This site on V-type ATP synthase subunit F from Clostridium thermarum poses a mixed chemical problem. Its helices and strands expose greasy side chains right beside charged and polar ones, so a binder must cover hydrocarbon without stranding groups that would rather stay in water.

The target sequence was: MKTFLISDNVDTYVGLRIAGINGIVLHNKDEIEFIMDKLIQDKELGIIILTEKAAAVVQDKLREIKLRSTLPLIVEIPDRHGSYKGKDAMLNYIKDSIGLKI

The binder, a nanobody, started as: EVQLVESGGGLVQAGGSLRLSCAASGRTFSLSEMGWFRQAPGKERTFVARIYLVGGYTYYADSVKGRFTISRDNAKNTVYLQMNSLKPEDTAIYYCAARRLDSKSNDYDYWGQGTQVTVSS

This is the structural model for those sequences.
């Protein structure tokens, strides 16, 4: 199951890249929505992770995807969990959000 | 501290093809995307294509979709624009541009000097 990050900041991007998660840094609505449209067409993608600030820019789009109750799952990372120094907490938050247990 | 140098422009007959190159040098690890813009004589500069350097997703202006392809050689920090089925209205100066990872605006931070493409009928 593939995972992809859309981040508003470089620190979160770097933290999750170190954990082996691909991602992109974007700030504006049009680019985030474009990338989300590409991601939802990938049948092997199970999870889209967004930072809280990135998610805030595209709330209507996220609501549409969440209402369908189909893959991919949307996980929003609160700002307190998105720092590079907190990568283990961020990974644990993501795992809990999708129901994975270690 | 990023420099962009375009090449590959020239004169070509309508229906022909041309491949533009943009070599990036300097602190290229700080870039998030690269793209191509063009400016026809007496007109404003307009978007042509972009590639996101992580993920490799591409996006095209409607006027070139299906005819132009943007691609990247990661090993050489070079972005290409393959232009097929060229039309006289494609005549313009083509500019390479790049945006930083930490840029907070939609504007591109770095620009090349441009390369002339002329398509004769």
């Amino acid at each position: 199951m593939k995972t992809f990050l859309i981040s508003d900041n470089v620190d979160t991007y770097v933290g999750l890249r170190i954990a082996g998660i691909n991602g992109i840094v974007l700030h504006n609505k049009d680019e985030i929505e474009f990338i989300m449209d590409k991601l939802i067409q990938d049948k092997e993608l199970g999870i889209i992770i967004l930072t809280e600030k990135a998610a805030a820019v595209v709330q209507d789009k996220l609501r549409e995807i969440k209402l369908r109750s189909t893959l991919p799952l949307i996980v929003e990372i609160p700002d307190r969990h998105g720092s590079y120094k907190g990568k283990d907490a961020m990974l644990n938050y993501i795992k809990d959000s999708i129901g994975l247990k270690i | 501290e990023v420099q962009l140098v375009e090449s590959g422009g020239g004169l070509v007959q309508a229906g022909g093809s041309l491949r533009l190159s943009c070599a990036a040098s300097g602190r290229t690890f700080s870039l998030s995307e690269m793209g191509w813009f063009r400016q026809a004589p007496g007109k404003e500069r307009t978007f042509v294509a972009r590639i996101y350097l992580v993920g490799g997703y591409t996006y095209y202006a409607d006027s070139v979709k299906g005819r132009f392809t943007i691609s990247r050689d990661n090993a050489k920090n070079t972005v290409y624009l393959q232009m097929n089925s060229l039309k006289p209205e494609d005549t313009a100066i083509y500019y390479c541009a790049a945006r930083r990872l930490d840029s907070k605006s939609n504007d591109y931070d770095y620009w090349g000097q441009g390369t002339q493409v002329t398509v004769s009928s």

Numbering runs sequentially along each chain, not by an antibody scheme. All structures and outcomes here are predictions, with no affinity measurements behind them. Each variant was made from, and compared with, the best design so far, called the parent. Mutations were always in the binder.

## Variant 1: positions 52 and 59

Changing tyrosine 52 to arginine and tyrosine 59 to phenylalanine lowered predicted affinity. In the parent's CDR2, Tyr52 lay against the target's Ile24, Leu26, Glu31, Phe34 and Ile35 and hydrogen-bonded to Glu31, while Tyr59 touched Phe34. The variant had no reliable pose. Arginine may have suited that largely greasy patch poorly, but the two mutations were not separated.

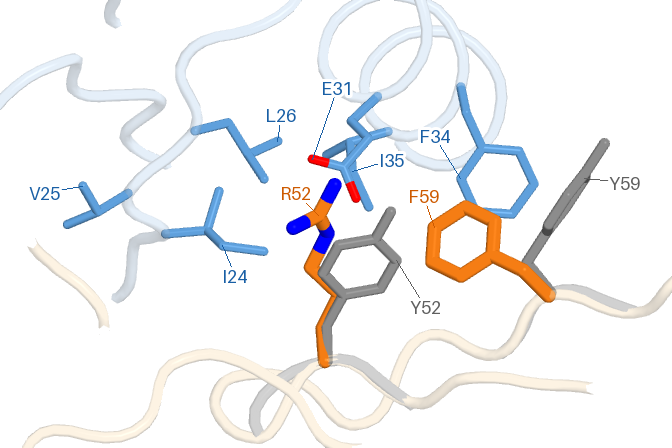
Tyrosine 52 to arginine and tyrosine 59 to phenylalanine, overlaid on the parent's pose near the target's Ile24, Glu31 and Phe34, with old side chains gray, new ones orange and target residues blue. Dashes in these pictures mark polar contacts in a single prediction; some don't hold up in repeat predictions, and the text doesn't count them.

## Variant 2: positions 57 and 105

Tyrosine 57 to phenylalanine, with serine 105 to glycine, left predicted affinity about level. Residue 57 in CDR2 kept the target's Ile35 and Lys38 and, without its hydroxyl, also reached Phe4 and Leu39. Ser105 in CDR3 had no steady partner, and glycine only grazed the target's Asn28. The extra packing brought no net gain, and the parent stayed.

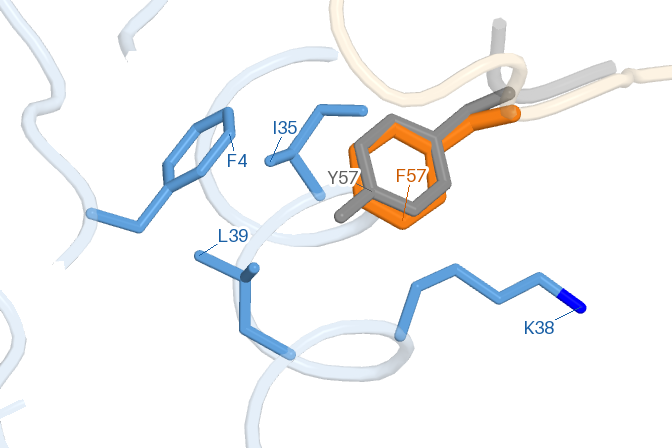
Tyrosine 57 to phenylalanine beside the target's Phe4, Ile35, Lys38 and Leu39.

## Variant 3: positions 58 and 103

Threonine 58 to tyrosine and serine 103 to tyrosine were together predicted to be harmless, but no improvement. Residue 58 only brushed the target's Phe34 either way. Tyr103 kept the hydrogen bond to the target's His27, which used the binder's backbone and so needed no particular side chain, and added packing there. Neither mutation was kept.

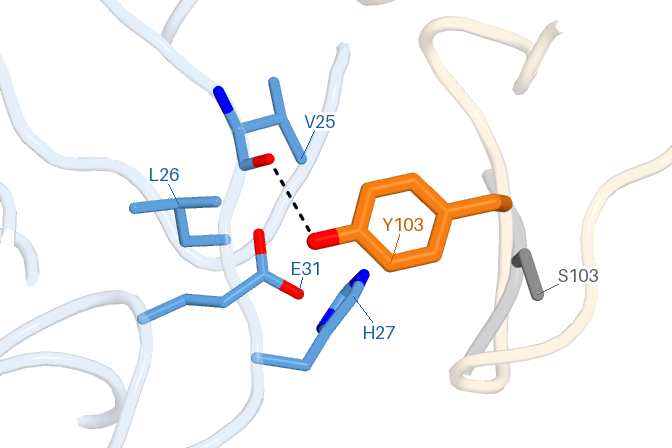
Serine 103 to tyrosine near the target's Leu26 and His27.

## Variant 4: positions 33 and 57

With glutamate 33 to leucine and tyrosine 57 to phenylalanine, predicted affinity rose sharply. Glu33 in CDR1 had placed a negative charge close to the target's Glu31, whereas leucine was neutral and hardly touched it. Phe57 added the target's Phe4 to its contacts with Ile35 and Lys38.

Since Phe57 had brought no gain in variant 2, relief of charge repulsion was the likelier cause, although Leu33 was never tested alone. This became the parent.

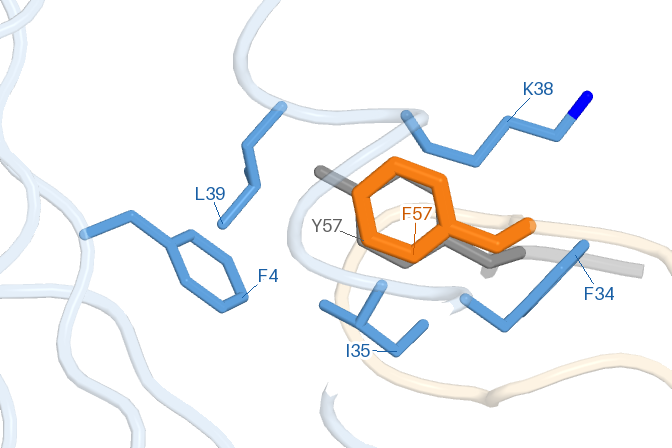
Tyrosine 57 to phenylalanine among the target's Phe4, Ile35 and Lys38.

## Variant 5: positions 50 and 99

Arginine 50 to asparagine plus arginine 99 to histidine was strongly disfavored by the calculation. In the parent, Arg50 in CDR2 rested against the target's Glu31, and Arg99 in CDR3 formed a salt bridge with it. No dependable pose emerged. Both replacements were shorter and largely uncharged, which probably left that carboxylate without a positive partner.

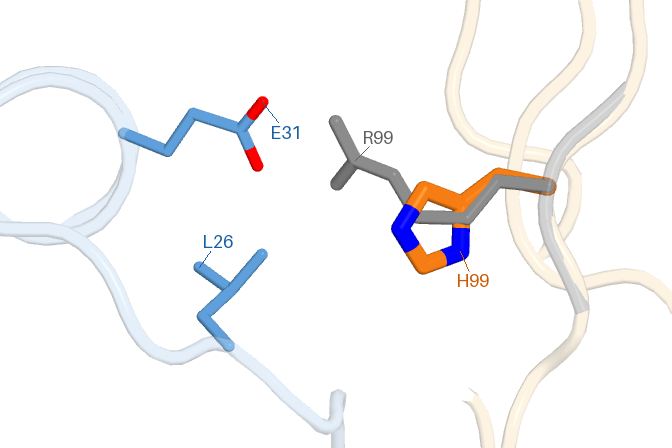
Arginine 99 to histidine, overlaid on the parent's pose by the target's Leu26 and Glu31.

## Variant 6: positions 50, 54 and 57

A variant combining arginine 50 to proline, valine 54 to tyrosine and phenylalanine 57 to leucine was predicted to bind far more weakly. It could not be placed with confidence. Proline removed a charge beside the target's Glu31 and may have distorted the binder's strand, while the other mutations reshaped both residues touching the target's Phe4. Any of these could have contributed.

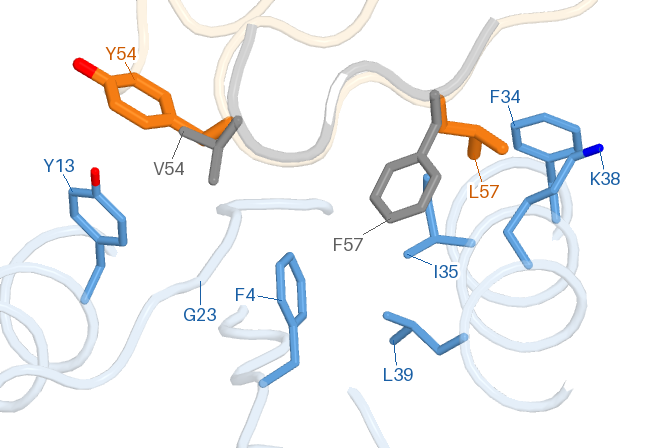
Valine 54 to tyrosine and phenylalanine 57 to leucine, overlaid on the parent's pose near the target's Phe4, Ile35 and Lys38.

## Variant 7: positions 58 and 101

Threonine 58 to alanine and leucine 101 to isoleucine were jointly predicted to be helpful. Thr58 had skimmed the target's Phe34 and Lys38, and alanine skimmed only Phe34. In CDR3, Ile101 sat on the target's Tyr13 and Val25, just as leucine had. Its different branching may have fitted better, but the contacts did not explain the gain. Both mutations were carried forward.

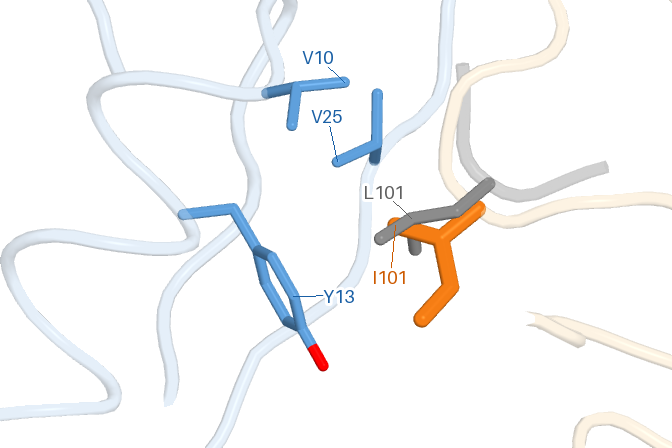
Leucine 101 to isoleucine by the target's Val10, Tyr13 and Val25.

## Variant 8: positions 32, 54 and 103

Predicted affinity rose with serine 32 to asparagine, valine 54 to proline and serine 103 to arginine. Ser32 in CDR1 had lacked a steady partner, but Asn32 hydrogen-bonded to the backbone of the target's Val25, a natural job for an amide beside a strand. Residue 54 moved from the target's Phe4 and Asn22 onto Ile24, while Arg103 gave up the backbone hydrogen bond to His27.

Elsewhere, the binder's Arg50 gained a salt bridge with the target's Glu31, and Tyr52 and Phe57 picked up Leu26 and Phe4 respectively. No single mutation could take the credit, and all three entered the parent.

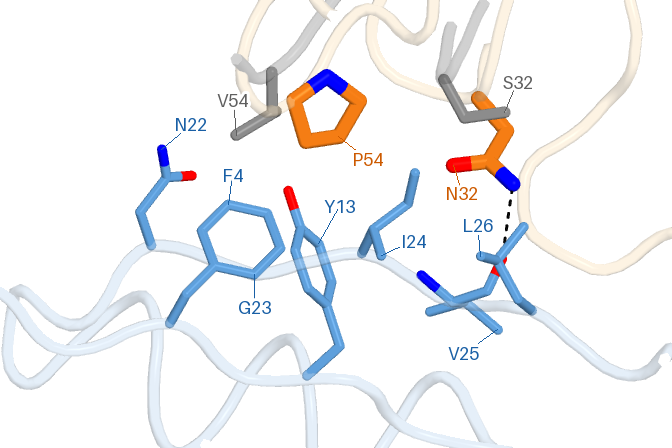
Valine 54 to proline and serine 32 to asparagine along the target's Asn22, Ile24 and Val25.

## Variant 9: positions 52 and 104

Tyrosine 52 to histidine, paired with lysine 104 to arginine, made predicted affinity fall steeply. The smaller ring kept the target's Ile24 and Ile35 but lost Leu26, Phe34 and the hydrogen bond to Glu31. The binder's Arg50 also lost its salt bridge. Residue 104 lay on the target's His27 before and after, so position 52 looked the likelier cause.

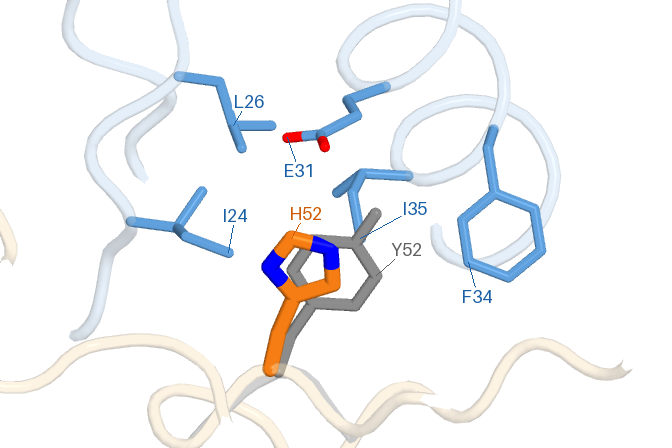
Tyrosine 52 to histidine amid the target's Ile24, Leu26, Glu31, Phe34 and Ile35.

## Variant 10: positions 57, 99 and 101

The calculation heavily disfavored phenylalanine 57 to serine, arginine 99 to glycine and isoleucine 101 to leucine together. No trustworthy pose remained. Serine lacked the ring that had covered the target's Phe4, Ile35, Lys38 and Leu39, and glycine could not pair with Glu31. Those losses probably mattered more than the return to leucine, which earlier parents had carried.

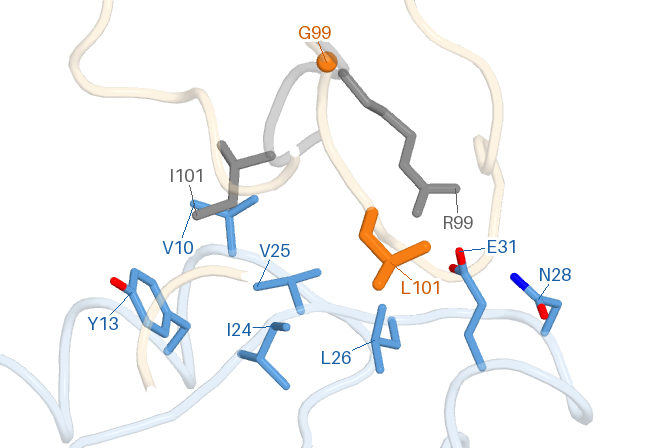
Isoleucine 101 to leucine and arginine 99 to glycine, overlaid on the parent's pose near the target's Tyr13, Val25 and Glu31.

## Variant 11: positions 57 and 106

Phenylalanine 57 to tyrosine with asparagine 106 to isoleucine made little difference to predicted affinity. Tyr57 lost the target's Phe4 but kept Ile35, Lys38 and Leu39. In CDR3, residue 106 traded a hydrogen bond to the target's Asn28 for packing against it. As in variant 2, either aromatic ring seemed acceptable at 57. The parent was unchanged.

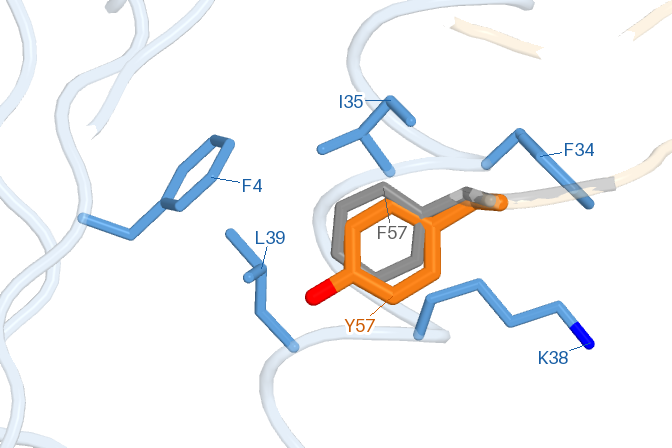
Phenylalanine 57 to tyrosine beside the target's Phe4, Ile35, Lys38 and Leu39.

## Variant 12: positions 52 and 102

With tyrosine 52 to histidine and aspartate 102 to glutamine, the binder was predicted to bind more weakly. His52 touched the target's Ile24, Glu31 and Ile35, but missed Leu26, Phe34 and the hydrogen bond, and Arg50 again lost its salt bridge. Residue 102 remained at the fringe of the target's Val10. Similar losses in variant 9 suggested that tyrosine helped organize the contacts around Glu31.

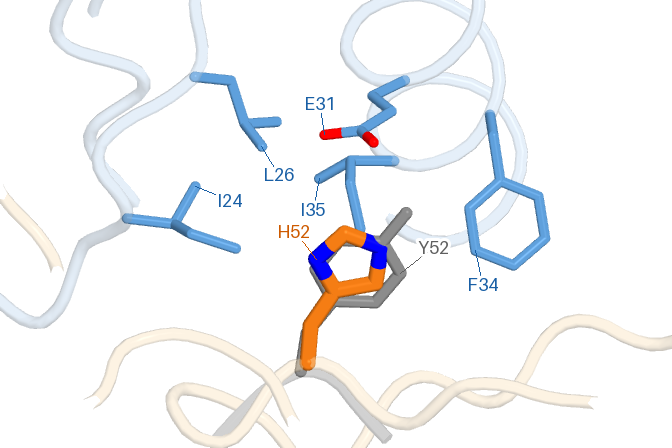
Tyrosine 52 to histidine near the target's Ile24, Glu31 and Ile35.

## Variant 13: positions 52, 55 and 106

Tyrosine 52 to valine, glycine 55 to tyrosine and asparagine 106 to histidine were predicted to be very harmful as a set. Val52 retained only the target's Ile24 and Ile35, and the Arg50 salt bridge disappeared. Where glycine had scarcely made contact, Tyr55 packed on the target's Phe4, Asn22 and Gly23, hydrogen-bonding to Asn22 and the Gly23 backbone. His106 swapped a hydrogen bond to the target's Asn28 for one to Asp30. New contacts at the edges apparently could not repay losses at the center.

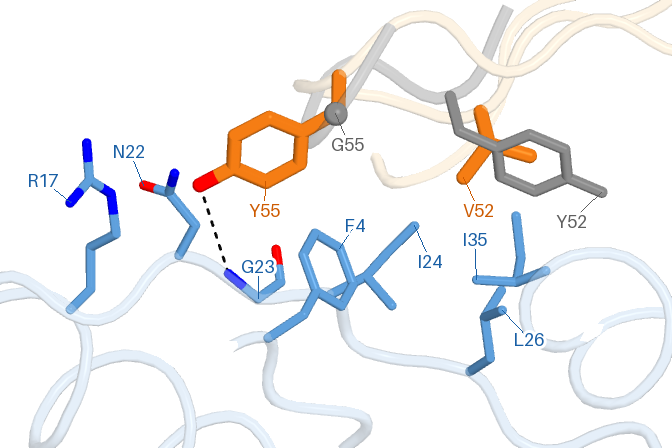
Tyrosine 52 to valine and glycine 55 to tyrosine by the target's Phe4, Asn22, Gly23, Ile24 and Ile35.

## Variant 14: positions 57, 59 and 99

Predicted affinity dropped a long way with phenylalanine 57 to valine, tyrosine 59 to phenylalanine and arginine 99 to asparagine. The pose became uncertain. Valine offered less surface to the target's Ile35 and its neighbors, and asparagine had no charge for Glu31. Phe59 kept a ring that might still meet the target's Phe34, but its own effect was unknown.

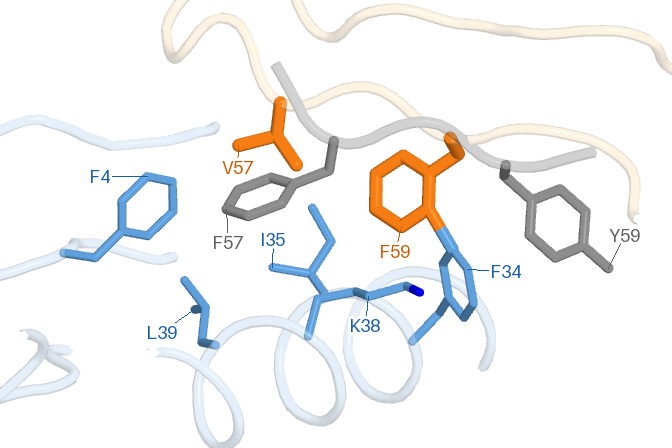
Phenylalanine 57 to valine and tyrosine 59 to phenylalanine near the target's Phe34, Ile35 and Lys38.

## Variant 15: positions 57 and 99

Phenylalanine 57 to aspartate and arginine 99 to phenylalanine were predicted to weaken binding greatly. There was no convincing pose to inspect. In the parent's arrangement, aspartate would bring charge to a mostly greasy patch, despite the target's Lys38 nearby, and phenylalanine would face Glu31 with hydrocarbon. Both mismatches plausibly contributed.

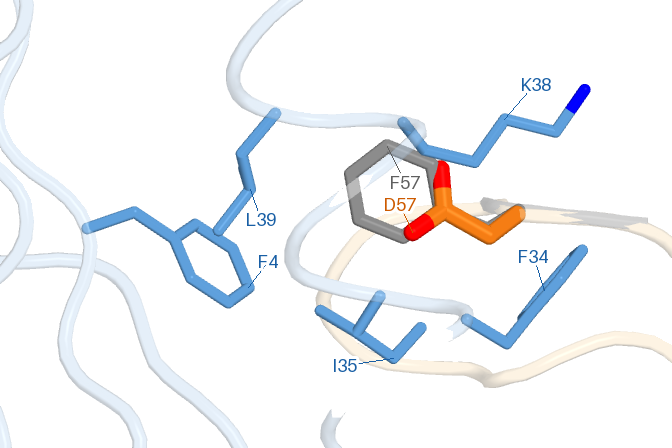
Phenylalanine 57 to aspartate, overlaid on the parent's pose among the target's Phe4, Ile35, Lys38 and Leu39.

## Variant 16: positions 102 and 104

Aspartate 102 to proline with lysine 104 to arginine was disfavored by the calculation. Asp102 had just grazed the target's Val10, whereas proline packed on Val25 and His27 and made a backbone hydrogen bond to His27. However, residue 104 drew back from His27, the binder's Arg50 lost its salt bridge, and Tyr52 left the target's Leu26. A reshaped CDR3 may have shifted the central contacts.

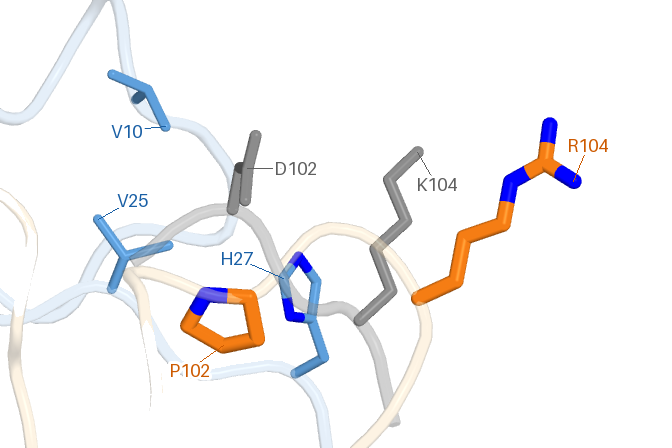
Aspartate 102 to proline and lysine 104 to arginine by the target's Val10, Val25 and His27.

## Variant 17: positions 50 and 54

After arginine 50 to lysine and proline 54 to tyrosine, predicted affinity was much lower. Lysine kept the charge but hardly reached the target's Glu31. Residue 54 left the target's Ile24 for Val10, Tyr13 and Val25, forming a backbone-to-backbone hydrogen bond with Val25. Meanwhile Tyr52 lost the target's Phe34 and Ile35, and Phe57 lost Lys38. The binder seemed to have shifted, so lysine alone could not be blamed.

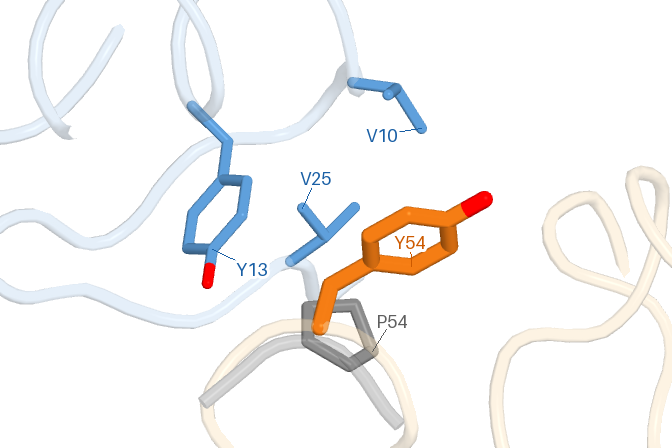
Proline 54 to tyrosine near the target's Val10, Tyr13 and Val25, with the parent overlaid on the variant's pose.

## Variant 18: positions 50 and 55

Arginine 50 to phenylalanine plus glycine 55 to tyrosine cut predicted affinity severely. Phe50 gave up the salt bridge to the target's Glu31 and found no steady contact instead. Tyr55 again reached the target's Phe4, Asn22 and Gly23 backbone, but the binder's Pro54, Phe57 and Ile101 lost Ile24, Leu39 and Val10 respectively. As in variant 13, the added ring did not offset a weakened center and may have displaced its neighbors.

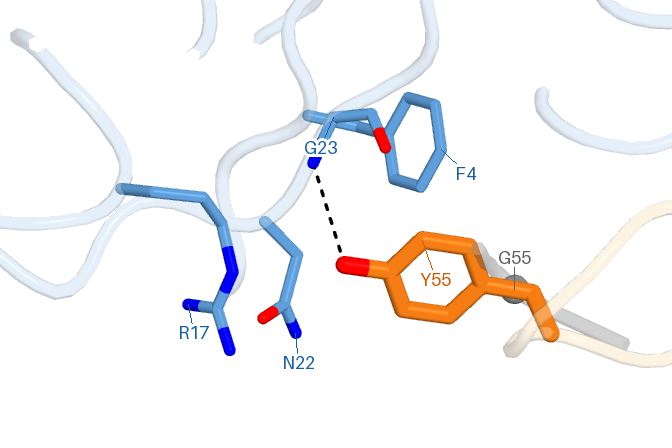
Glycine 55 to tyrosine beside the target's Phe4, Asn22 and Gly23.

## What the predictions favor

The best design was variant 8, which carried Asn32, Leu33, Pro54, Phe57, Ala58, Ile101 and Arg103. It had a confidently modelled interface and was predicted to bind far more tightly than the start.

Its sequence was: EVQLVESGGGLVQAGGSLRLSCAASGRTFSLNLMGWFRQAPGKERTFVARIYLPGGFAYYADSVKGRFTISRDNAKNTVYLQMNSLKPEDTAIYYCAARRIDRKSNDYDYWGQGTQVTVSS

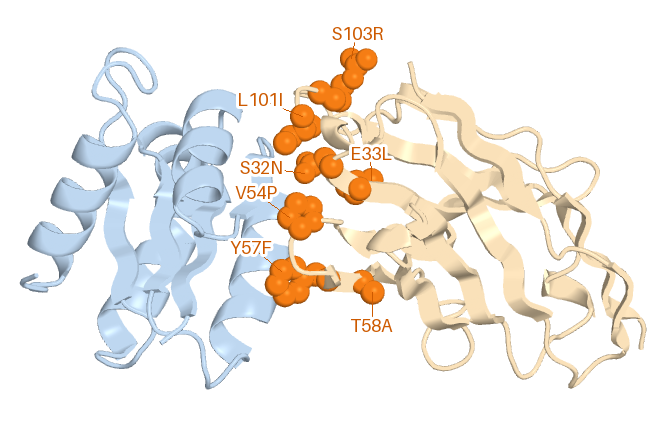
The whole final complex, with the target pale blue, the binder pale orange and the side chains that differ from the start as orange spheres.

The predictions favor building around the target's Glu31, with binder arginines at 50 and 99, a neutral residue at 33, and Tyr52 hydrogen-bonding to the carboxylate while covering the surrounding hydrophobic residues. They also favor an aromatic ring at 57 over the target's Ile35, Lys38 and Leu39, and a branched aliphatic side chain at 101 against Val10, Tyr13 and Val25. Asn32 by the target's backbone, Pro54 on Ile24 and Tyr59 on Phe34 complete the interface, though their separate contributions are unknown. Positions 58, 103, 105 and 106 appear more tolerant.

Because mutations came in groups, the warnings are inferences too. The calculations argue against an acid near the target's Glu31, replacing Arg50, Tyr52 or Arg99, putting a small or charged residue at 57, and gaining edge contacts at the expense of central ones.